# Reading a minibinder's interface with a class 2 adenylate cyclase

A phenylalanine sits on a strand of our target, a class 2 adenylate cyclase from Bacillota, with a glutamate two positions away on either side. This greasy ring among charged neighbors faces a helical minibinder of 66 residues.

Target sequence: MKELEVKVLNVNLDEMESKLRSLGATLIEKELQVNTLIDSKENFIQNGLDSYLRIREARSILNNNIKFTLTMKKNINREGIRENIEINTDISDKNAMLEVLKSLGYYVIQEGFKERTSYVLNNIRFDLDKWDDSTYPEPYMEIEVNDEDELEGIIELLDIPKENISTKSIVELRKEKNLL

Starting binder sequence: KEYGLKGVKNYKDFKALRAEMRKALDDYMEKKVAEGGHLSDEDKAEALKMWRKIMEIFNLFKKREQ

Structure prediction before any mutation:
């Protein structure tokens, strides 16, 4: 189980993918995603719960499987390290779930399209993410690590500039670019 | 088929275009799996190309809506 997630900003995804492959990383997934953000008209989930609620439609181009996931993601600050708590469940019917949420006063507030390419190297997961430009104009990589020592080892292995490491959520990154 | 925002006047028209493009992608991938039992590297590349066209059209629509 991952303990923390960091983003590598200002990355060339093609170059990083080539580097990961050259180090022996295994491609485990390539997904085409539609990400649907849900909130009340008053933005209660974001503003009242410091969270976001998402339905993700993910199609694997490796095997053509489609999966729908409902996620509640809550930001927590623990002992100087920023953590996201994720509550995930698979759902069988995206439209039915949207109708349930609408009946509770929660509706679609934003939709984004994302490509995600996922690798594993030394039991560490790397997600190479590219959003549609209106959601977030810059590609980034996510790394799931257990602790700071593991992160430092990856930074050295991949020659990542430390200033490119961020613990911010995509919501926070979008706020910084005035994309909300 | 060439896709663009010509004739797309509102969000309803855009949703219809998106649905058409998604169906074309779904149909392509289903056909290729049915024909070969799996997706070849060339099939995956074409599917990705079709997806990126959907993203391009979405980006153009959102930019116009600003």
């Amino acid at each position: 189980m991952k303990e923390l997630e960091v983003k590598v900003l200002n990355v060339n995804l093609d170059e990083m993918e080539s580097k990961l492959r050259s180090l022996g990383a295994t491609l485990i997934e390539k997904e085409l995603q539609v990400n649907t953000l849900i909130d009340s008209k008053e933005n209660f989930i974001q503003n009242g719960l410091d969270s976001y609620l998402r339905i993700r439609e993910a199609r694997s181009i490796l095997n053509n499987n489609i999966k729908f996931t409902l996620t509640m993601k809550k930001n927590i600050n623990r002992e100087g390290i920023r953590e996201n708590i994720e509550i995930n469940t698979d759902i069988s019917d995206k439209n039915a779930m949207l109708e349930v949420l609408k009946s509770l006063g929660y509706y679609v507030i934003q939709e984004g399209f994302k490509e995600r390419t996922s690798y594993v190297l030394n039991n560490i997961r790397f997600d190479l993410d590219k959003w549609d430009d209106s959601t977030y104009p810059e590609p980034y990589m996510e790394i799931e690590v257990n602790d700071e020592d593991e992160l430092e080892g990856i930074i050295e292995l991949l020659d990542i500039p430390k200033e490119n490491i961020s613990t911010k959520s995509i919501v926070e990154l979008r706020k910084e670019k005035n994309l909300l | 088929k060439e896709y663009g925002l010509k004739g797309v006047k509102n969000y309803k028209d855009f949703k219809a275009l998106r649905a058409e493009m998604r169906k074309a992608l779904d149909d392509y991938m289903e056909k290729k799996v049915a024909e070969g039992g799996h997706l070849s590297d060339e099939d995956k590349a074409e599917a990705l190309k079709m997806w990126r066209k959907i993203m391009e059209i979405f980006n153009l629509f959102k930019k116009r809506e600003q």

The ring is the target's Phe113, flanked by Glu111 and Glu115. The binder's first helix reaches from there to target Glu57, Arg59 and Asn64, while its second runs from target Leu62 across the strands to the loop holding Asp132, Asp133 and Ser134.

Every structure and binding effect here is computed rather than measured. Each design makes one substitution in the baseline, meaning the best design so far.

## 1. Asn59 to Asp

When Asn59 to Asp is introduced into the starting binder, predicted binding is essentially unchanged. On the second helix, asparagine rests against target Asp133 and hydrogen-bonds to its backbone. Aspartate bonds to target Ser134 instead, but brings negative charge near Asp132 and Asp133. The gain and the cost may cancel, and the baseline stays.

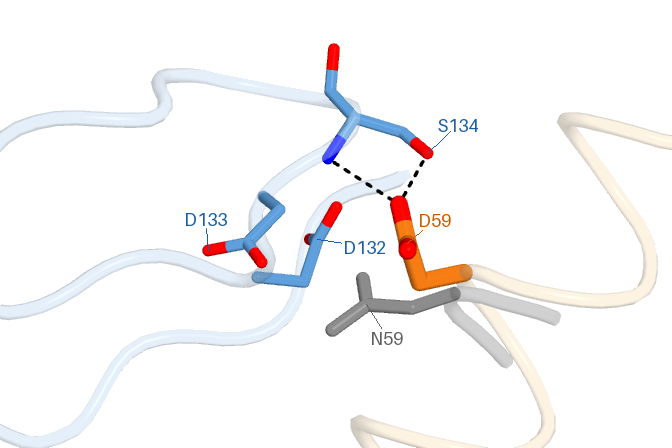
Binder Asn59 to Asp, with the old side chain in gray, the new one in orange, and target Asp132, Asp133 and Ser134 in blue. Here and below, any dashes link polar atoms that lie close in one sampled model; the text counts only contacts that most of the models share.

## 2. Trp51 to Leu

Trp51 to Leu, placed in the baseline, shifts predicted binding sharply for the worse. From the second helix, tryptophan spreads over target Leu32, Gln33, Phe113 and Glu115. Leucine probably cannot cover this patch as a flat ring does, although the variant cannot be placed reliably enough to read its contacts.

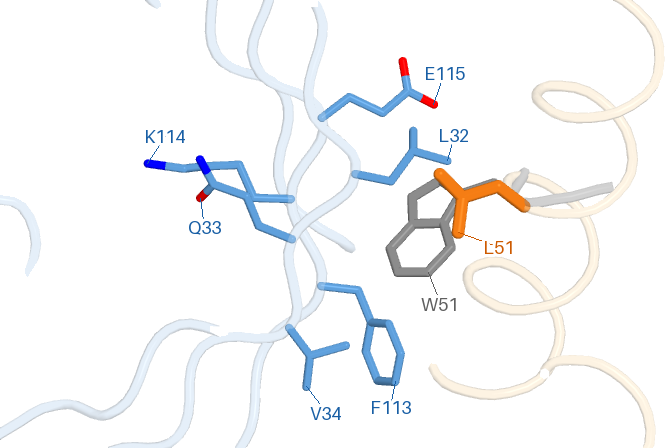
Binder Trp51 to Leu, laid onto the earlier design's pose, with target Leu32, Gln33, Phe113 and Glu115.

## 3. Arg52 to Leu

Given Arg52 to Leu, the design is expected to fall far short of the baseline. This second-helix arginine lies against target Glu115 and forms a salt bridge with it, which leucine cannot do. The lost pairing is a plausible cause, but the variant's position on the target is uncertain.

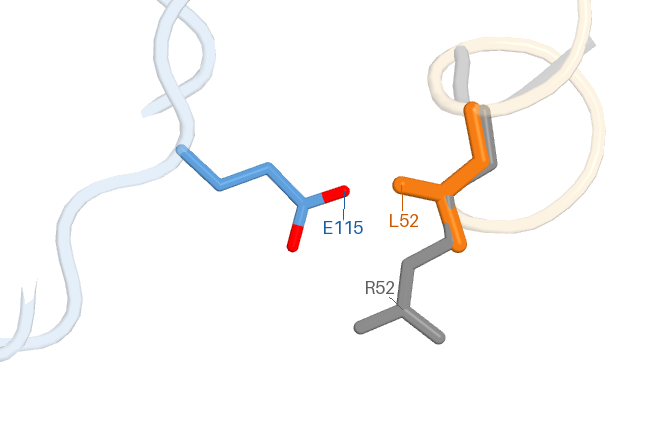
Binder Arg52 to Leu, laid onto the earlier design's pose, beside target Glu115.

## 4. Arg52 to Met

Arg52 to Met is likely very detrimental to binding. Methionine is closer to arginine in length and flexibility, yet offers target Glu115 neither a charge nor a hydrogen-bond donor. Again no trustworthy bound arrangement emerges, suggesting that length alone is not enough.

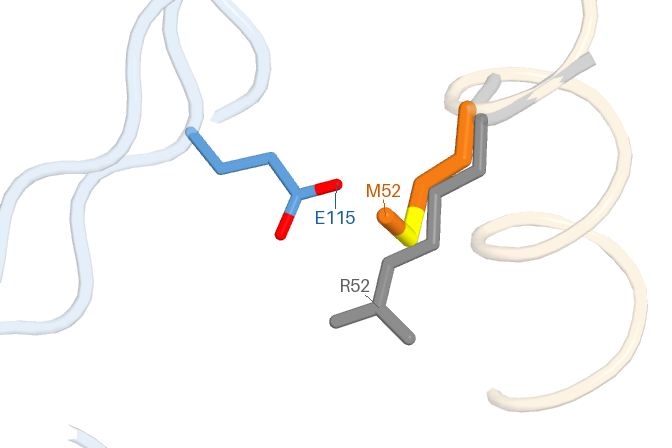
Binder Arg52 to Met, laid onto the earlier design's pose, beside target Glu115.

## 5. Asn59 to Thr

With Asn59 to Thr introduced, predicted affinity rises. Threonine keeps asparagine's contact with target Asp133 and the hydrogen bond to its backbone, and also nestles against Ser134. A compact side chain with a hydroxyl and no charge seems to suit this acidic loop. This design becomes the baseline.

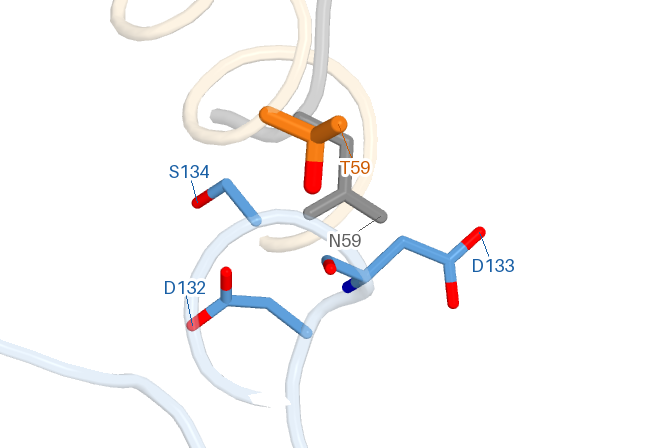
Binder Asn59 to Thr, with target Asp132, Asp133 and Ser134.

## 6. Met29 to Tyr

When Met29 to Tyr enters the baseline, modelled binding weakens. On the first helix, methionine lies along target Arg59, Ile61 and Asn64. Tyrosine keeps only Asn64, although binder Leu25 now meets target Arg59. A rigid ring may follow this surface less well than a flexible chain.

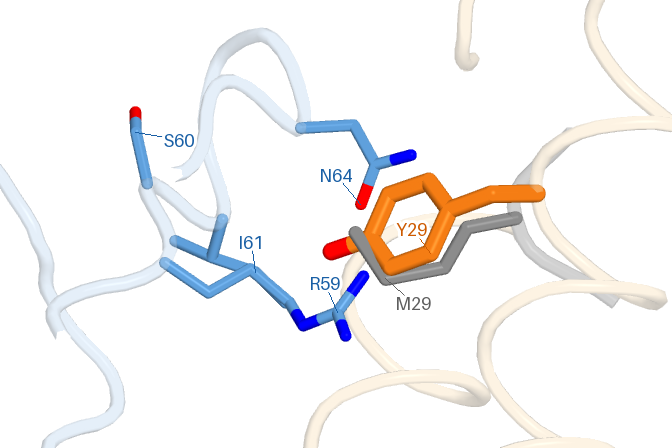
Binder Met29 to Tyr, with target Arg59, Ser60, Ile61 and Asn64.

## 7. Ala47 to Phe

Given Ala47 to Phe, the design is expected to bind less well than the baseline. This second-helix alanine only grazes target Ile61, whereas phenylalanine presses against both Leu32 and Ile61. However, binder Lys44 loses target Leu62, and binder Leu48 loses target Glu115. The added bulk may nudge neighboring parts of the helix away.

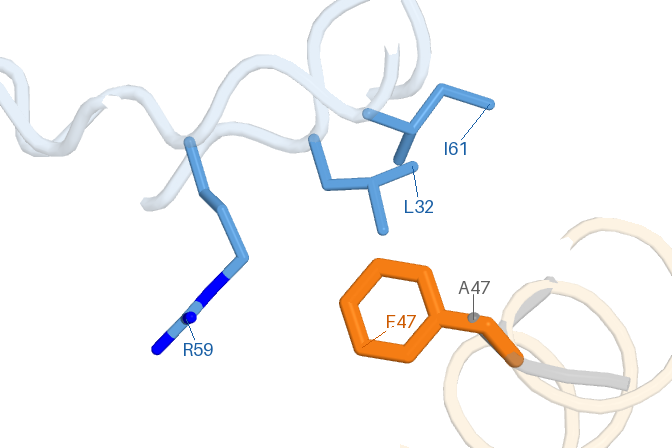
Binder Ala47 to Phe, with target Leu32, Arg59 and Ile61.

## 8. Phe58 to Lys

Phe58 to Lys, on the second helix, shifts predicted binding favorably. Phenylalanine touches target Phe113 and Asp132. Lysine keeps both contacts while adding a salt bridge with Asp132 and hydrogen bonds to Ser134, Thr135 and the backbone of Glu111. Its hydrocarbon stem apparently stands in for the ring while its charged tip satisfies polar groups. Binder Thr59 also gains a hydrogen bond to the backbone of target Ser134. Lys58 joins Thr59 in the baseline.

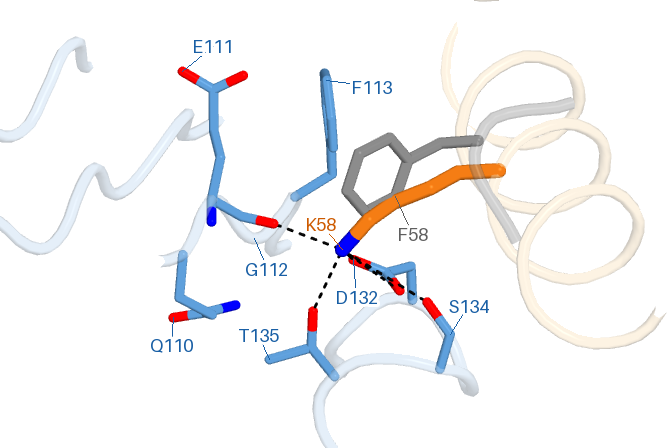
Binder Phe58 to Lys, with target Glu111, Phe113, Asp132, Ser134 and Thr135.

## 9. Met55 to Gln

Met55 to Gln is likely to harm binding severely. In the baseline, this second-helix methionine sits against target Trp131 and Asp132. Glutamine trades Trp131 for Phe113, and binder Trp51 gains target Val34. Meanwhile, binder Thr59 loses its hydrogen bond to target Asp133, and binder Leu48 leaves target Glu115. A polar amide may be poorly tolerated in a spot suited to a hydrophobic chain.

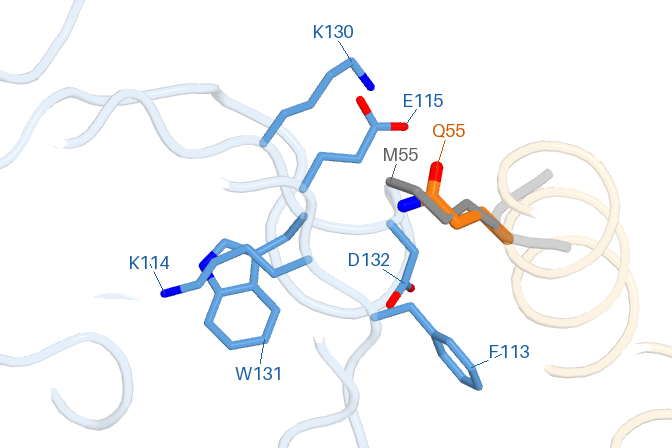
Binder Met55 to Gln, with target Phe113, Glu115, Trp131 and Asp132.

## 10. Thr59 to Lys

With Thr59 to Lys, computed affinity falls steeply. Threonine's hydrogen bonds to the backbone of target Asp133 and Ser134 give way to a bond from lysine's own backbone to Asp133, and binder Leu48 loses target Glu115. Despite the nearby acids, no salt bridge forms. Lysine may simply be too long to tuck against the loop.

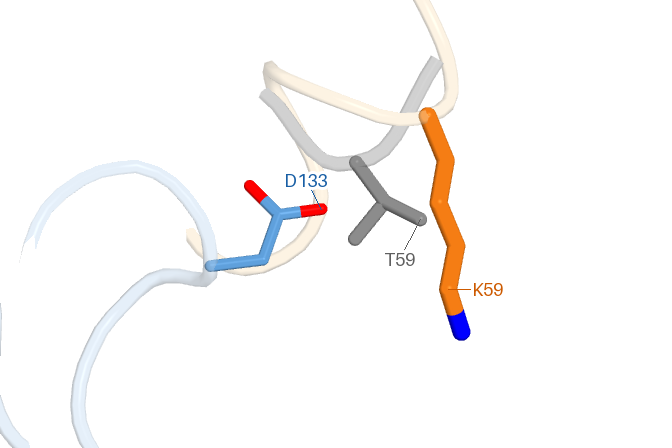
Binder Thr59 to Lys beside target Asp133, with the old binder laid onto the new pose.

## 11. Ile54 to Met

When Ile54 to Met is introduced, predicted binding is weakened. Both side chains reach target Phe113 from the second helix, so the direct contact does not explain the drop. Indirect changes may contribute: binder Leu48 loses target Glu115, and binder Arg22 comes near the similarly charged target Arg59.

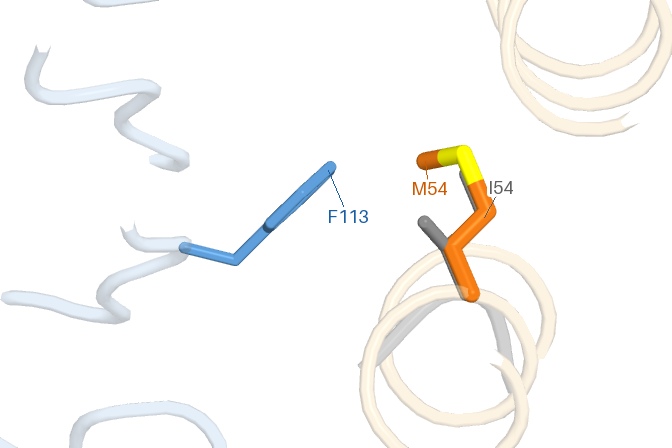
Binder Ile54 to Met, beside target Phe113.

## 12. Arg52 to Gln

Arg52 to Gln, placed in the baseline, shifts modelled binding unfavorably. The salt bridge to target Glu115 becomes a hydrogen bond, and binder Arg22 approaches target Arg59. Taken with leucine and methionine, tried in an earlier baseline, this suggests that a neutral polar group replaces only part of what the positive charge provides.

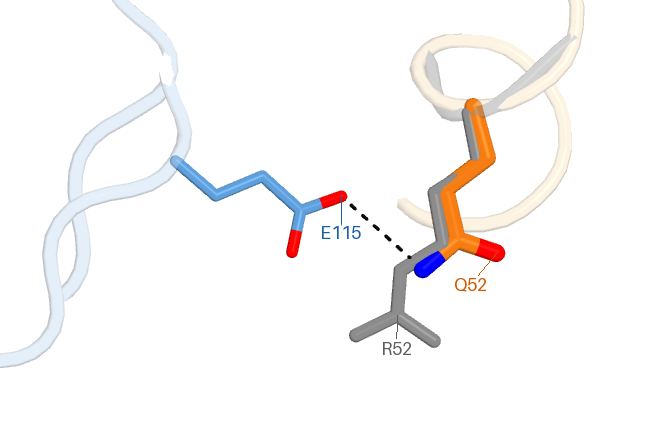
Binder Arg52 to Gln, beside target Glu115.

## 13. Ile54 to Leu

Given Ile54 to Leu, the design is expected to roughly equal the baseline. Leucine preserves the contact with target Phe113. Binder Arg22 again nears target Arg59, so that repulsion alone is unlikely to explain methionine's result. The position may prefer a branched hydrophobic side chain. Ile54 stays.

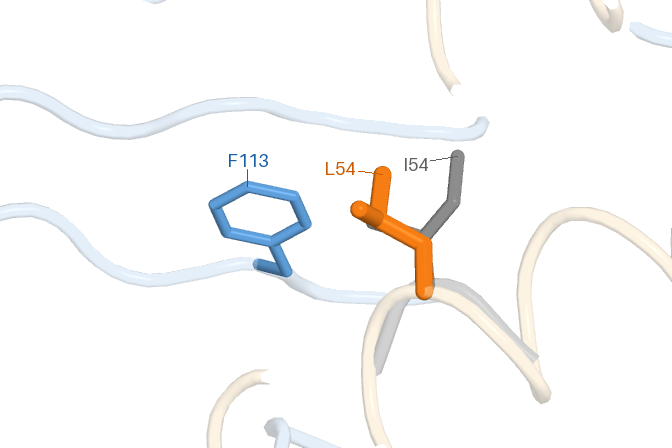
Binder Ile54 to Leu, beside target Phe113.

## 14. Trp51 to Ile

Trp51 to Ile is predicted to be highly detrimental to binding. Isoleucine keeps target Leu32 and picks up Ile61, but gives up Gln33 and Phe113. Binder Leu25 also replaces Met29 against target Arg59. As with leucine, a smaller aliphatic side chain seems unable to span the strands.

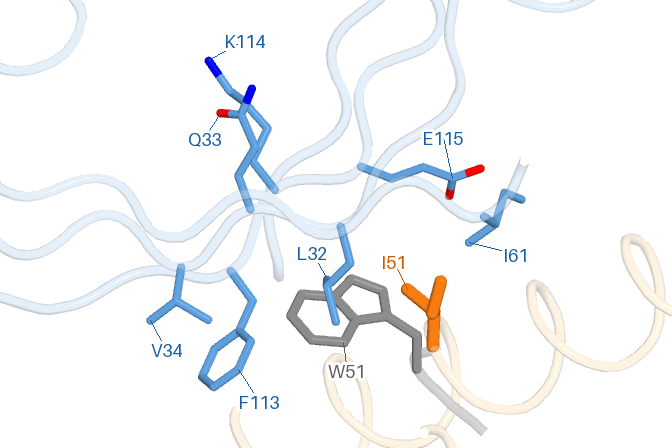
Binder Trp51 to Ile, with target Leu32, Gln33, Ile61 and Phe113.

## 15. Trp51 to Phe

With Trp51 to Phe introduced, predicted affinity rises. Phenylalanine lets go of target Gln33 but holds Leu32 and Phe113, and adds Lys114 and Glu115 relative to the baseline. The variants here together suggest that a flat aromatic face matters more than sheer size. Phe51 is carried forward.

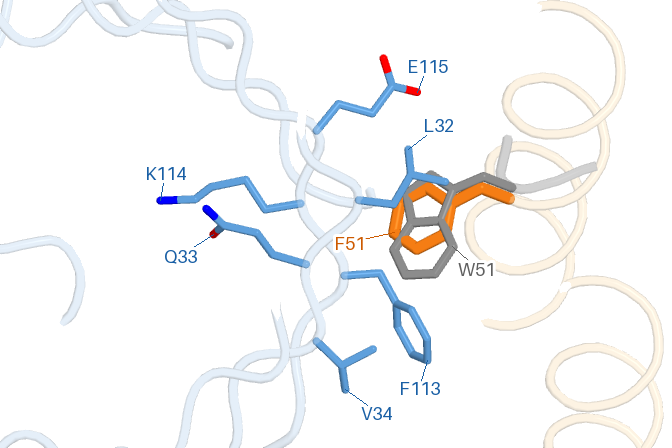
Binder Trp51 to Phe, with target Leu32, Gln33, Phe113, Lys114 and Glu115.

## 16. Arg18 to Gln

When Arg18 to Gln is made in the first helix, computed binding improves. Arginine leans on target Phe113 and forms a salt bridge with Glu111. Glutamine keeps the ring contact, while binder Lys15, about a turn away, takes over the salt bridge. The pairing thus survives, perhaps with less crowding of positive charge. Gln18 enters the baseline.

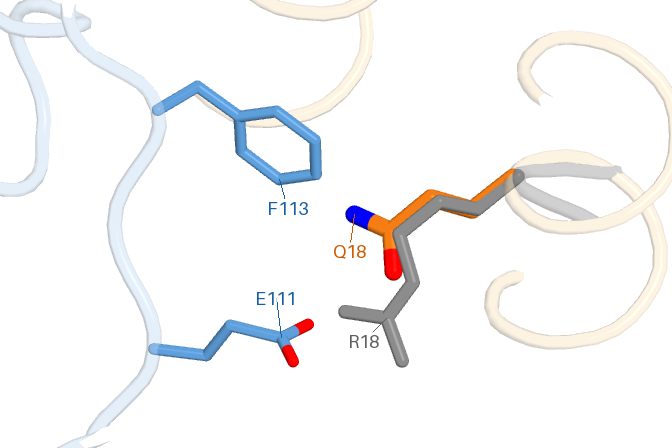
Binder Arg18 to Gln, with target Glu111 and Phe113.

## 17. Asp26 to Ser

Asp26 to Ser leaves predicted binding about where it was. This first-helix aspartate rests against target Arg59 in a salt bridge, but also lies near the negative Glu57. Serine hydrogen-bonds to Arg59 instead, and binder Val33 loses target Asn64. Relief from repulsion may offset the lost contacts. Asp26 stays.

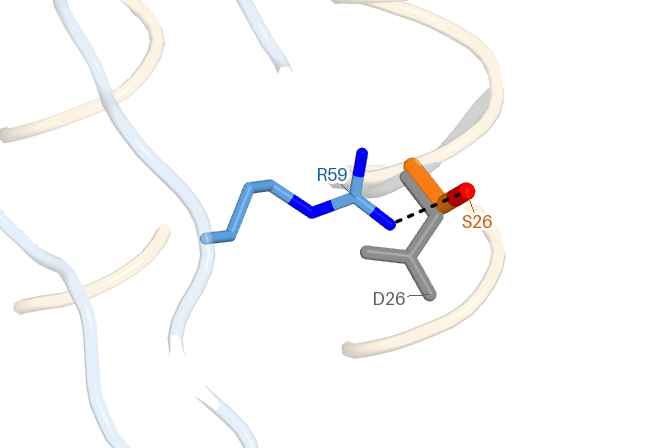
Binder Asp26 to Ser, beside target Arg59.

## What this target wants from a binder

The best overall is design 16, which combines Arg18 to Gln, Trp51 to Phe, Phe58 to Lys and Asn59 to Thr. It is predicted to bind far better than the starting binder, and its interface is modelled with confidence.

Final binder sequence: KEYGLKGVKNYKDFKALQAEMRKALDDYMEKKVAEGGHLSDEDKAEALKMFRKIMEIKTLFKKREQ

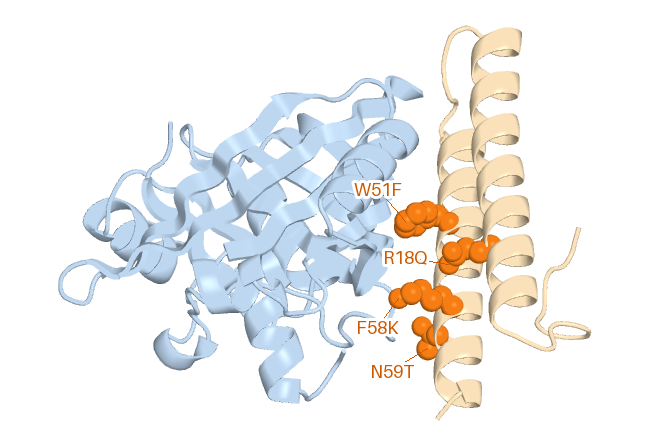
The whole final complex, with the target in pale blue, the binder in pale orange and the side chains that differ from the start as orange spheres.

The predictions favor a hydrophobic center around target Phe113, built from an aromatic ring at binder position 51 (preferably phenylalanine), isoleucine or leucine at 54, and methionine at 55.

Around that center, they favor well-placed polar partners. Binder Arg52 pairs with target Glu115, binder Lys58 pairs with target Asp132, and a small, neutral threonine at 59 holds the target's loop backbone. On the first helix, glutamine is favored at 18, with Lys15 meeting target Glu111, and flexible methionine is preferred to tyrosine at 29. Position 26 accepts aspartate or serine.

They argue against leucine or isoleucine at binder position 51, an uncharged residue at 52, methionine at 54, glutamine at 55, and a bulky ring at 47. Positive charge also needs the right geometry: facing the same acidic loop, lysine is favored at 58, where its tip finds partners, and strongly disfavored at 59.